A helical minibinder against a SnoaL-like domain

A β-sheet poses an awkward problem for a helical binder. Its backbone hydrogen bonds are largely spent between strands, so a helix lying across it must rely on fitting side chains together and on finding polar partners at the margins. The site here, on a SnoaL-like domain-containing protein from Pelagibacterium, consisted mostly of strands, with nonpolar patches bordered by histidines, charged residues and loops.

Target sequence: MKTKITLSGECGNSPKNAFAEKVAVAVLTSDAEMLTQTLTGDCVVAFPDGREARGVEAALAAIAELGAAPEALTITHAITHGRVGAVNGTLVRAGKSVGFAFFLDFKNAKADSIAAIRLYRD

Starting binder, 83 residues: SSEAAIRSRVRALRALIEFLRTPGLSEKDLSALVAIMLSVIRMKGMSPVKGYPEVKELRELMKAQGFSPEDIEEIMRAIRESS

Predicted starting complex, target first:
Amino acid sequence: MKTKITLSGECGNSPKNAFAEKVAVAVLTSDAEMLTQTLTGDCVVAFPDGREARGVEAALAAIAELGAAPEALTITHAITHGRVGAVNGTLVRAGKSVGFAFFLDFKNAKADSIAAIRLYRD
Amino acid sequence: SSEAAIRSRVRALRALIEFLRTPGLSEKDLSALVAIMLSVIRMKGMSPVKGYPEVKELRELMKAQGFSPEDIEEIMRAIRESS
């Protein structure tokens, strides 16, 4: 099944915002190749209940446990400021539309690696 | 509501606080951030956090960043109502 992806359309003059958007897409579609290239070796993925997955292998496993790729994925906003980013939107799984949000910590001020992801989903 | 739901809401407020510590967000980014904040605050399973110091800190940081009083009140109302 191929996820129908609709991007925000508002990241044109911000490569860092576009990067945050791509990371959110990769997380929600379980793009392990992209995530392996992007997550730092000591990365942390945190869930709303306080559970954390530390390191790339654990992070990829935890992301895969979020479930099958959605039928549709819409990014509404993707913004970055300093060493943090935020992305929100909606996804459709089994005909049900739910909201999501990510908060991202970059390794440094460049848009090339992610040290932490904090995930919220309805 | 559960202890986990309370921790999730406090964690979300702390993430927003960290986002706002660096000044200089653009008006476009302020607008997008209001939308993101509302979407997170309104997610199911969030518990009331009225009275937590993070709520006051968030309000002060939003003022410092130049959010309009209307947007700040909308966020504060959403926090009060999301239980």

The binder met this surface with its first two helices and the loop between them. Each variant was made from the running best and compared with it. All structures and changes in binding described here were computed, and none was observed in an experiment.

The first variant, A5E, replaced an alanine in binder helix 1 that had no steady contact with the target. It ranked about level with the starting design, which remained the running best. The glutamate found no lasting partner either, and its charge was probably left to the solvent.

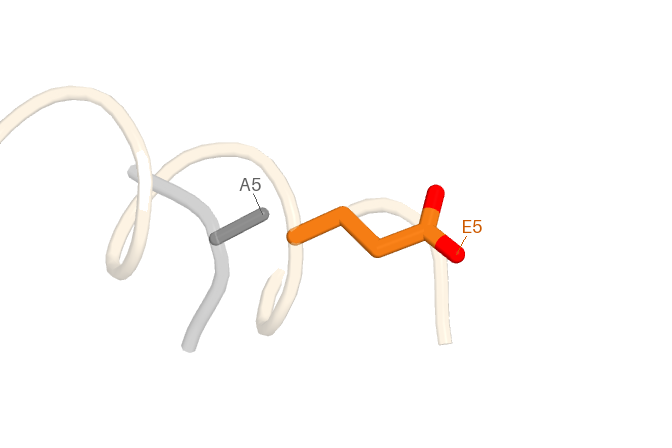
A5E, with no target residue near enough to draw; in the close-ups the old side chain is gray, the new one orange and target residues blue. Each close-up shows one of several predicted models, with close polar atoms joined by dashes; the discussion ignores those that don't recur across predictions.

K44Q altered a lysine in helix 2 that made a backbone hydrogen bond to the target's D122. The change was predicted to strengthen binding and was carried forward. The glutamine gave up that bond and lay against the target's Y120. A shorter, neutral side chain may have settled beside the aromatic ring more readily than a flexible, charged one.

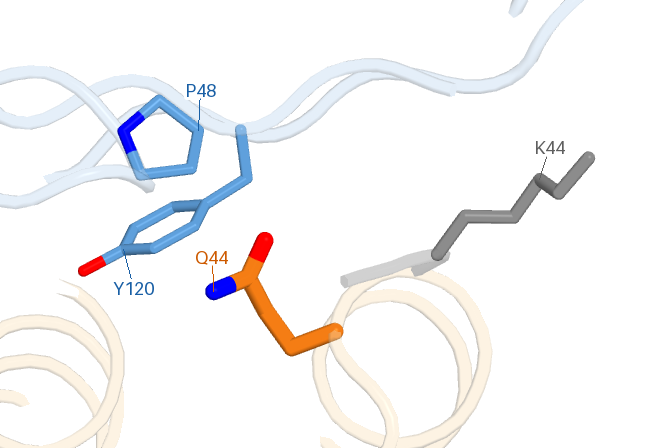
K44Q with the target's P48 and Y120.

In helix 1, F19V reduced a phenylalanine that covered the target's I79, T80, H81, V84, G85 and A86. This variant ranked far lower, and no reliable bound arrangement emerged. Glycine and alanine leave a low spot on a sheet that a broad ring can fill. Valine, short and branched near the backbone, probably could not span it.

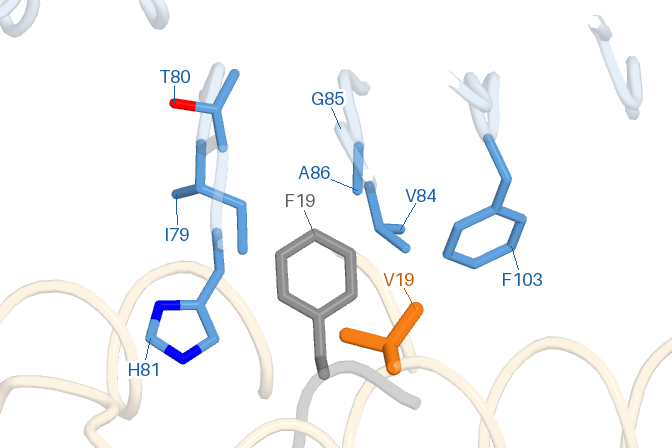
F19V with the target's I79, T80, H81, V84, G85, A86 and F103.

A4N and V40F were tried together. The binder's A4 only grazed the target's D49 and G50, while its V40 rested on the target's F103. The pair was predicted to destabilize the complex severely. Neither new residue held a steady contact, and the binder's S8 and A15 lost the target's P48 and F103, respectively. A ring too bulky for the valine's place might have displaced the helices, although the asparagine could also have contributed.

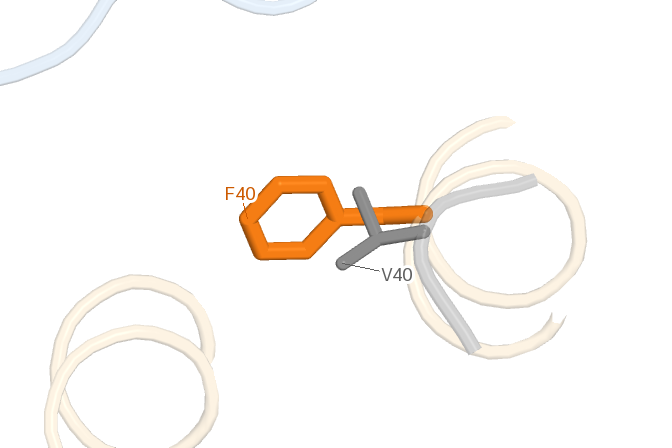
V40F, with no target residue near enough to draw.

The next variant combined A32L and M43V in helix 2. The alanine sat against the target's H77 and I79, and the methionine reached across its G99, F100, A101, Y120, R121 and D122. Predicted binding weakened greatly, leaving no dependable placement for the binder. Leucine may have crowded a close approach, valine may have lacked the reach of methionine, or both.

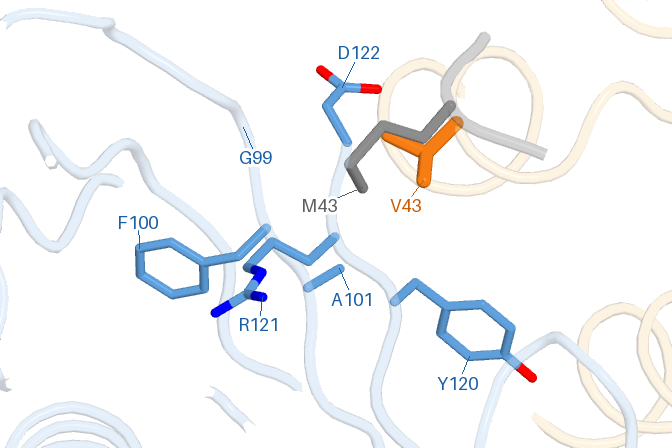
M43V with the target's G99, F100, A101, Y120, R121 and D122.

The same methionine was changed in M43N, accompanied by E18W at a helix 1 glutamate that touched the target's V84. The result ranked far below the running best, and its position on the target was uncertain. Asparagine is short and polar, plausibly a poor substitute for a long nonpolar chain. The bulky tryptophan, however, offered a second explanation.

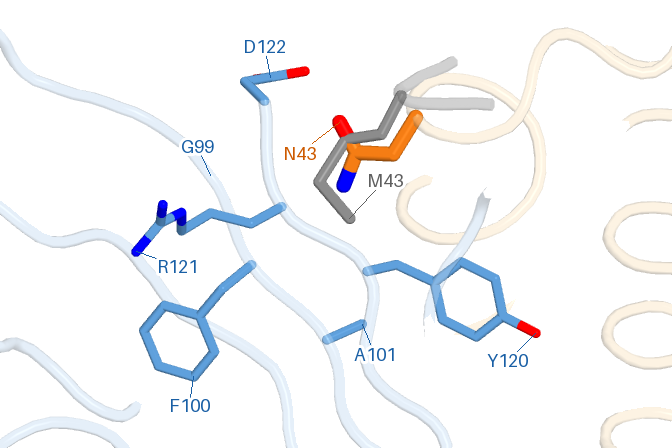
M43N with the target's G99, F100, A101, Y120, R121 and D122.

F19L returned to the ring over the target's I79 to A86 patch, along with P23G at a loop proline that brushed the target's H81. A large destabilization was predicted, with no trustworthy model of the complex. Leucine retained the nonpolar character but not the flat face of phenylalanine, and glycine may have loosened the loop. Their effects could not be separated.

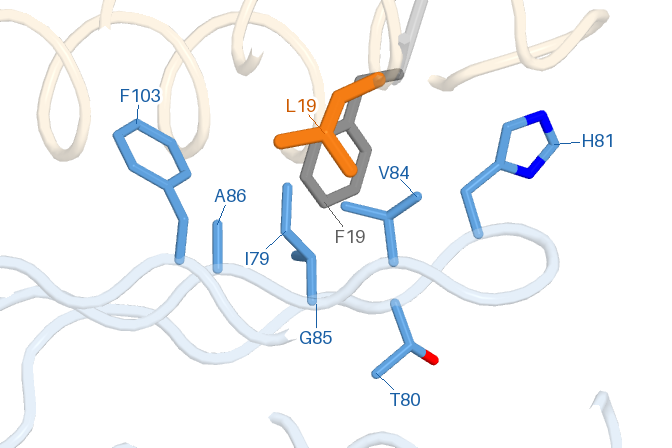
F19L with the target's I79, T80, H81, V84, G85, A86 and F103.

A4M lengthened the alanine near the target's D49 and G50, while K28I replaced a helix 2 lysine that lay on the target's E10 and hydrogen-bonded to its backbone. This variant ranked higher and became the running best. The isoleucine rested on the target's I79 and H81, whereas the methionine had no steady partner. The binder's R11 traded a salt bridge with the target's E52 for contacts with P48 and G50, and the binder's F19 gained the target's F103 as A15 lost it. New nonpolar contact may have helped, but neither change could be credited alone.

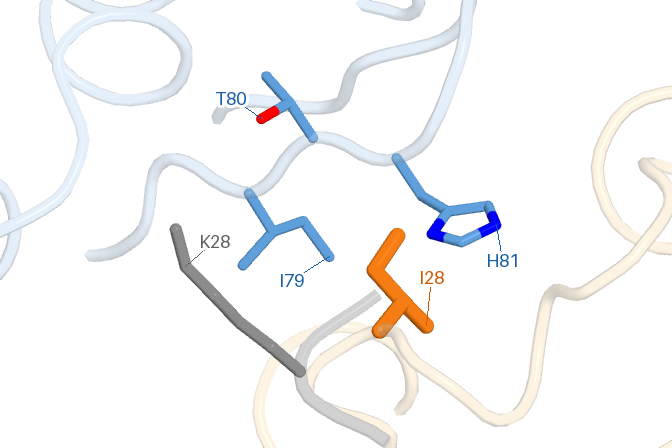
K28I with the target's I79, T80 and H81.

S8F and I36V involved both helices. The serine hydrogen-bonded to the backbone of the target's P48, and the isoleucine lay among the target's H77, I79, A86, V87, N88 and F103. Together they were predicted to weaken binding sharply, and the binder could not be placed with confidence. One change exchanged a hydroxyl for a large ring and the other shortened a central side chain, so lost bonding, crowding and a cavity were all possible causes.

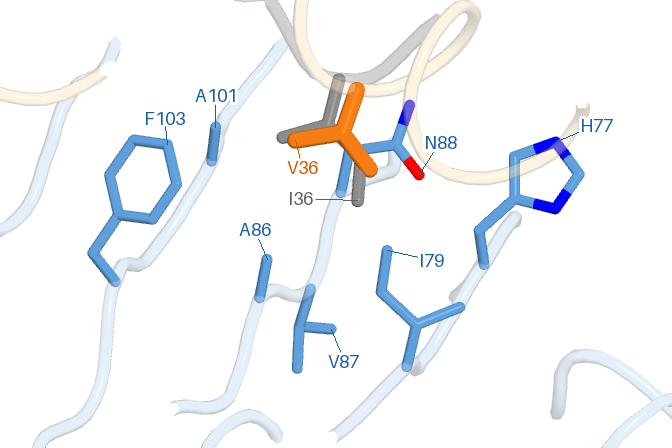
I36V with the target's H77, I79, A86, V87, N88, A101 and F103.

R11F, made alone, replaced the helix 1 arginine that hydrogen-bonded to the backbone of the target's P48 and touched its G50. It ranked much lower. The ring did find neighbors in the target's A46, F47, P48, R118 and Y120, but it could not keep the hydrogen bond. The binder's S8 also lost its bond to the target's P48, and its I36 left the target's F103. The added packing apparently failed to repay these losses, suggesting that this margin suited a polar side chain.

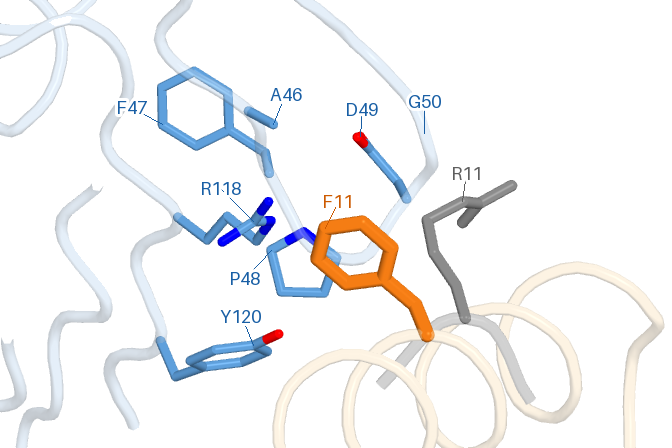
R11F with the target's A46, F47, P48, D49, G50, R118 and Y120.

F19W enlarged the ring that now touched the target's V84, G85, A86 and F103, and E27L replaced a helix 2 glutamate lying against the target's H81. The complex was predicted to be far less stable, and no convincing arrangement was found. Tryptophan may have been too wide for the phenylalanine's seat, although the loss of a polar neighbor for the histidine could also have mattered.

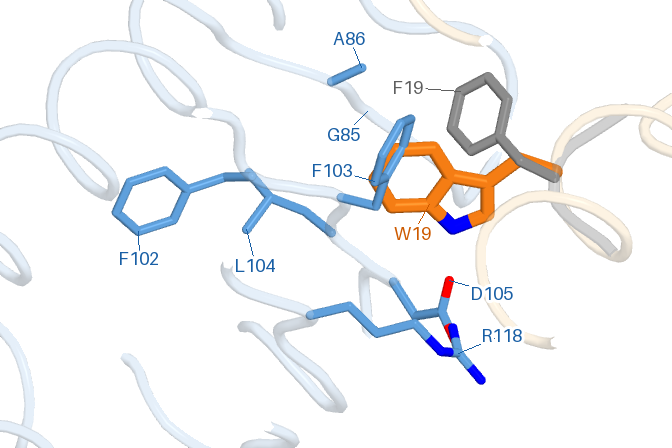
F19W with the target's G85, A86, F102, F103, L104, D105 and R118.

R11Q and I28H changed the arginine beside the target's P48 and G50 and the isoleucine on its I79 and H81. The pair was predicted to stabilize the complex, and both changes were kept. The glutamine hydrogen-bonded to the target's E52, and the histidine lay against and hydrogen-bonded to its E10. The binder's S8 and A12 gained backbone hydrogen bonds to the target's Y120, though its G24 lost one to the target's H81. Matching donors to the flanking glutamates probably helped seat the helices, but the share of each change was unknown.

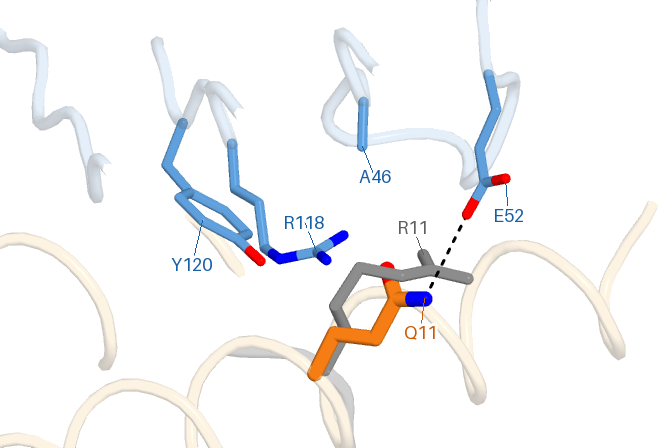
R11Q with the target's A46, E52, R118 and Y120.

P23T was paired with D29Q. The proline made a backbone hydrogen bond to the target's H81, and the aspartate, in helix 2, had only slight contact with the target's I79. The variant fell far down the ranking and had no well-defined binding mode. Proline restricts the backbone and may have held the loop in shape. The sparse contact at binder position 29 said little about the glutamine's part.

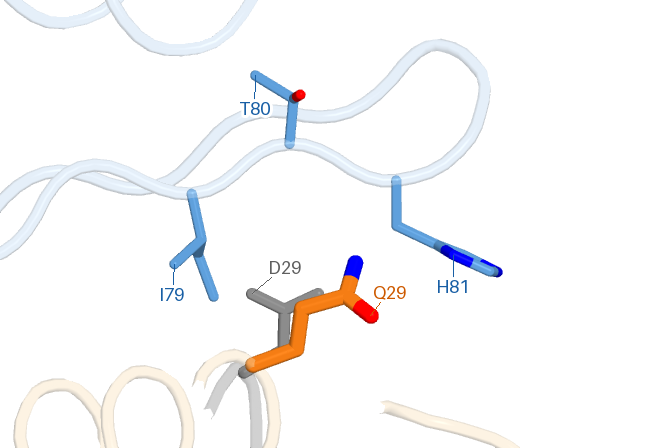
D29Q with the target's I79, T80 and H81.

P23A replaced the same proline, this time with A32G at the alanine facing the target's H77 and I79. Binding was predicted to be much weaker, and the model gave no secure placement. Both changes allowed the backbone more freedom, which could have raised the cost of ordering the loop and helix. Glycine also removed a methyl group from the interface.

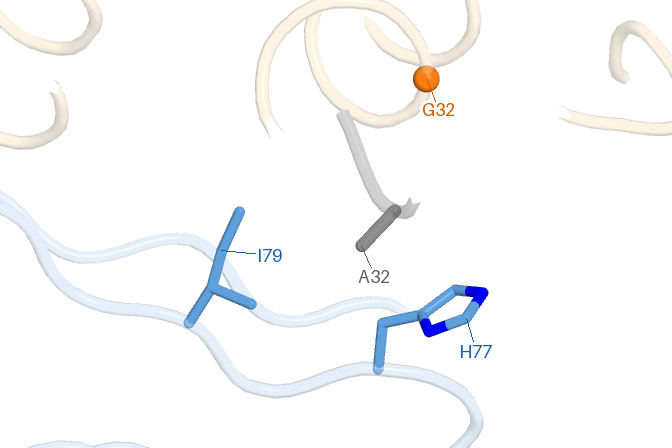
A32G with the target's H77 and I79.

M4L changed the methionine, by now resting on the target's G50 and R51, and F19Y added a hydroxyl to the ring over the target's I79 to A86 patch. This combination ranked far lower. The tyrosine kept the same neighbors, but the leucine merely skimmed the target's D49, and the binder's S8 and A12 lost their backbone bonds to the target's Y120. Either an unpaired hydroxyl or the shorter reach of leucine might have shifted helix 1.

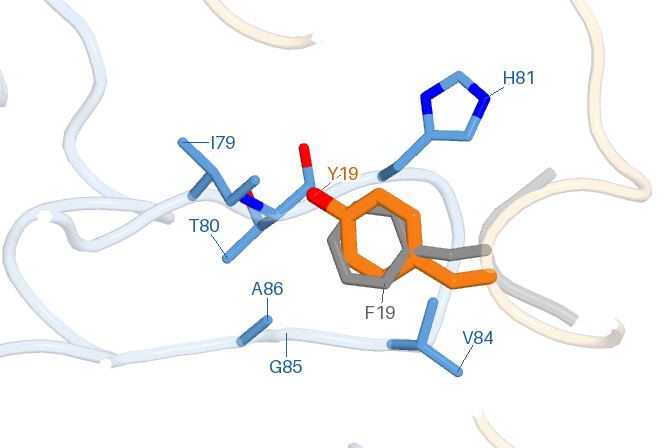
F19Y with the target's I79, T80, H81, V84, G85 and A86.

A35P altered a helix 2 alanine that lightly touched the target's H77 and N88. The single change was predicted to destabilize the complex greatly. The proline lay against the target's H77, but the binder's A32 lost the target's I79, and the backbone bonds from S8 and A12 to the target's Y120 disappeared. Proline lacks the amide hydrogen that a helix needs, so a distortion probably spread across the interface.

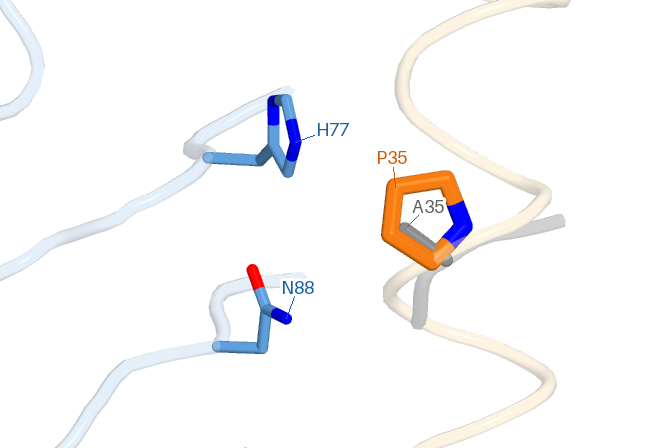
A35P with the target's H77 and N88.

T22V and H28K changed the loop threonine, which touched the target's H81 and made a backbone hydrogen bond to it, and the histidine bonded to the target's E10. The variant ranked far beneath the running best. The valine preserved the threonine's contacts, the lysine bonded to the backbone of E10, and the binder's S8 lost its backbone bond to the target's Y120. These small differences did not readily explain so large a drop.

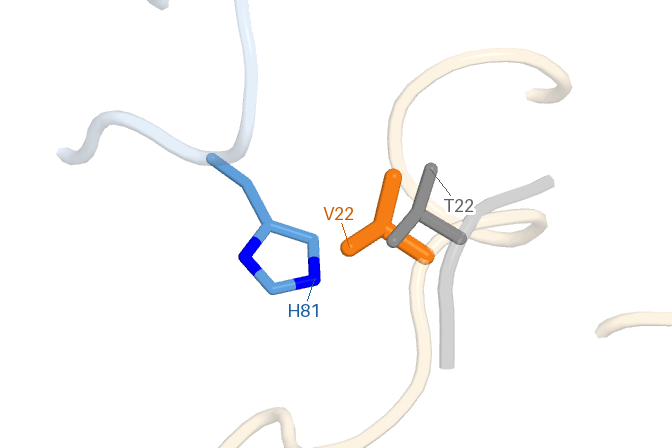
T22V with the target's H81.

A15L enlarged a helix 1 alanine on the target's F103, while F19Y again modified the ring over the target's I79 to A86 patch. Considerably weaker binding was predicted. The leucine reached the target's R118 as well as F103, but the tyrosine lost the target's T80, and the hydrogen bonds from the binder's H28 and Q44 to the target's E10 and P48 were gone. Tyrosine had now appeared in two low-ranking variants, which cast suspicion on its hydroxyl without excluding crowding by leucine.

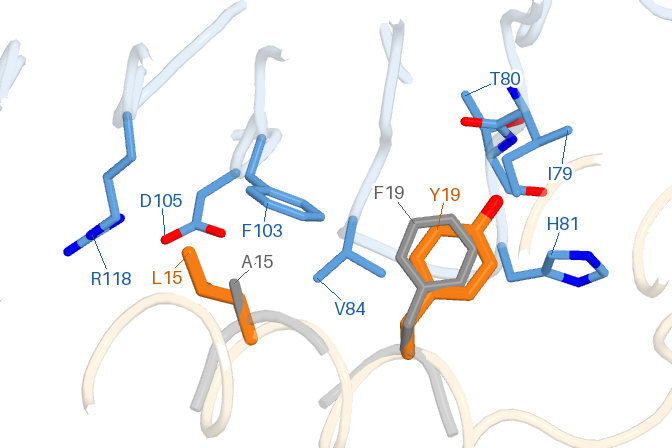
F19Y and A15L with the target's I79, T80, H81, V84, F103, D105 and R118.

The best design overall was the one that gained R11Q and I28H. It differed from the start by A4M, R11Q, K28H and K44Q, ranked far higher, and had a confidently predicted interface.

Final sequence: SSEMAIRSRVQALRALIEFLRTPGLSEHDLSALVAIMLSVIRMQGMSPVKGYPEVKELRELMKAQGFSPEDIEEIMRAIRESS

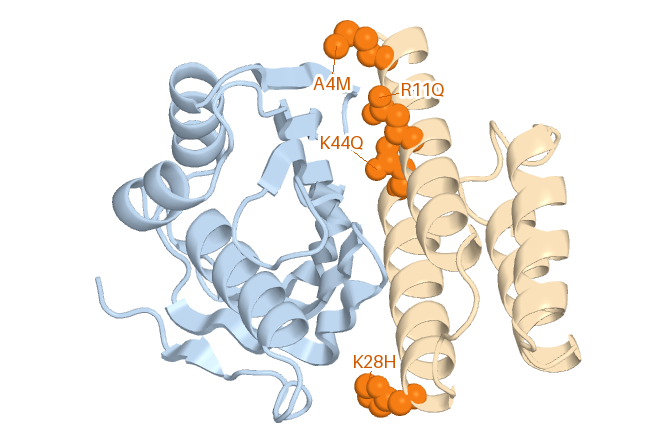
The final complex, with the target pale blue, the binder pale orange and side chains that differ from the start as orange spheres.

The predictions favored a closely fitted nonpolar center. In the binder, this meant phenylalanine at 19 over the target's I79 to A86 patch, isoleucine at 36 between the target's H77 and F103, and methionine at 43 reaching toward the target's F100 and Y120. Alanines at binder positions 12, 15 and 32, L16 and V40 completed the packing, while T22 and P23 presented the loop backbone to the target's H81. At the margins, the favored binder residues were mostly neutral hydrogen-bond donors: S8 and Q44 near the target's P48 and Y120, Q11 at its E52, and H28 at its E10. The binder's M4 lay on the target's G50 and R51.

Single changes argued against valine at binder position 19, phenylalanine at 11 and proline within helix 2. Paired changes suggested, less firmly, avoiding other replacements for F19, shorter side chains at 36 and 43, added bulk at 8, 15, 32 and 40, and loss of the loop proline. Touching more of the target was not enough, and the predictions favored side chains that fitted without disturbing the hydrogen bonds around them.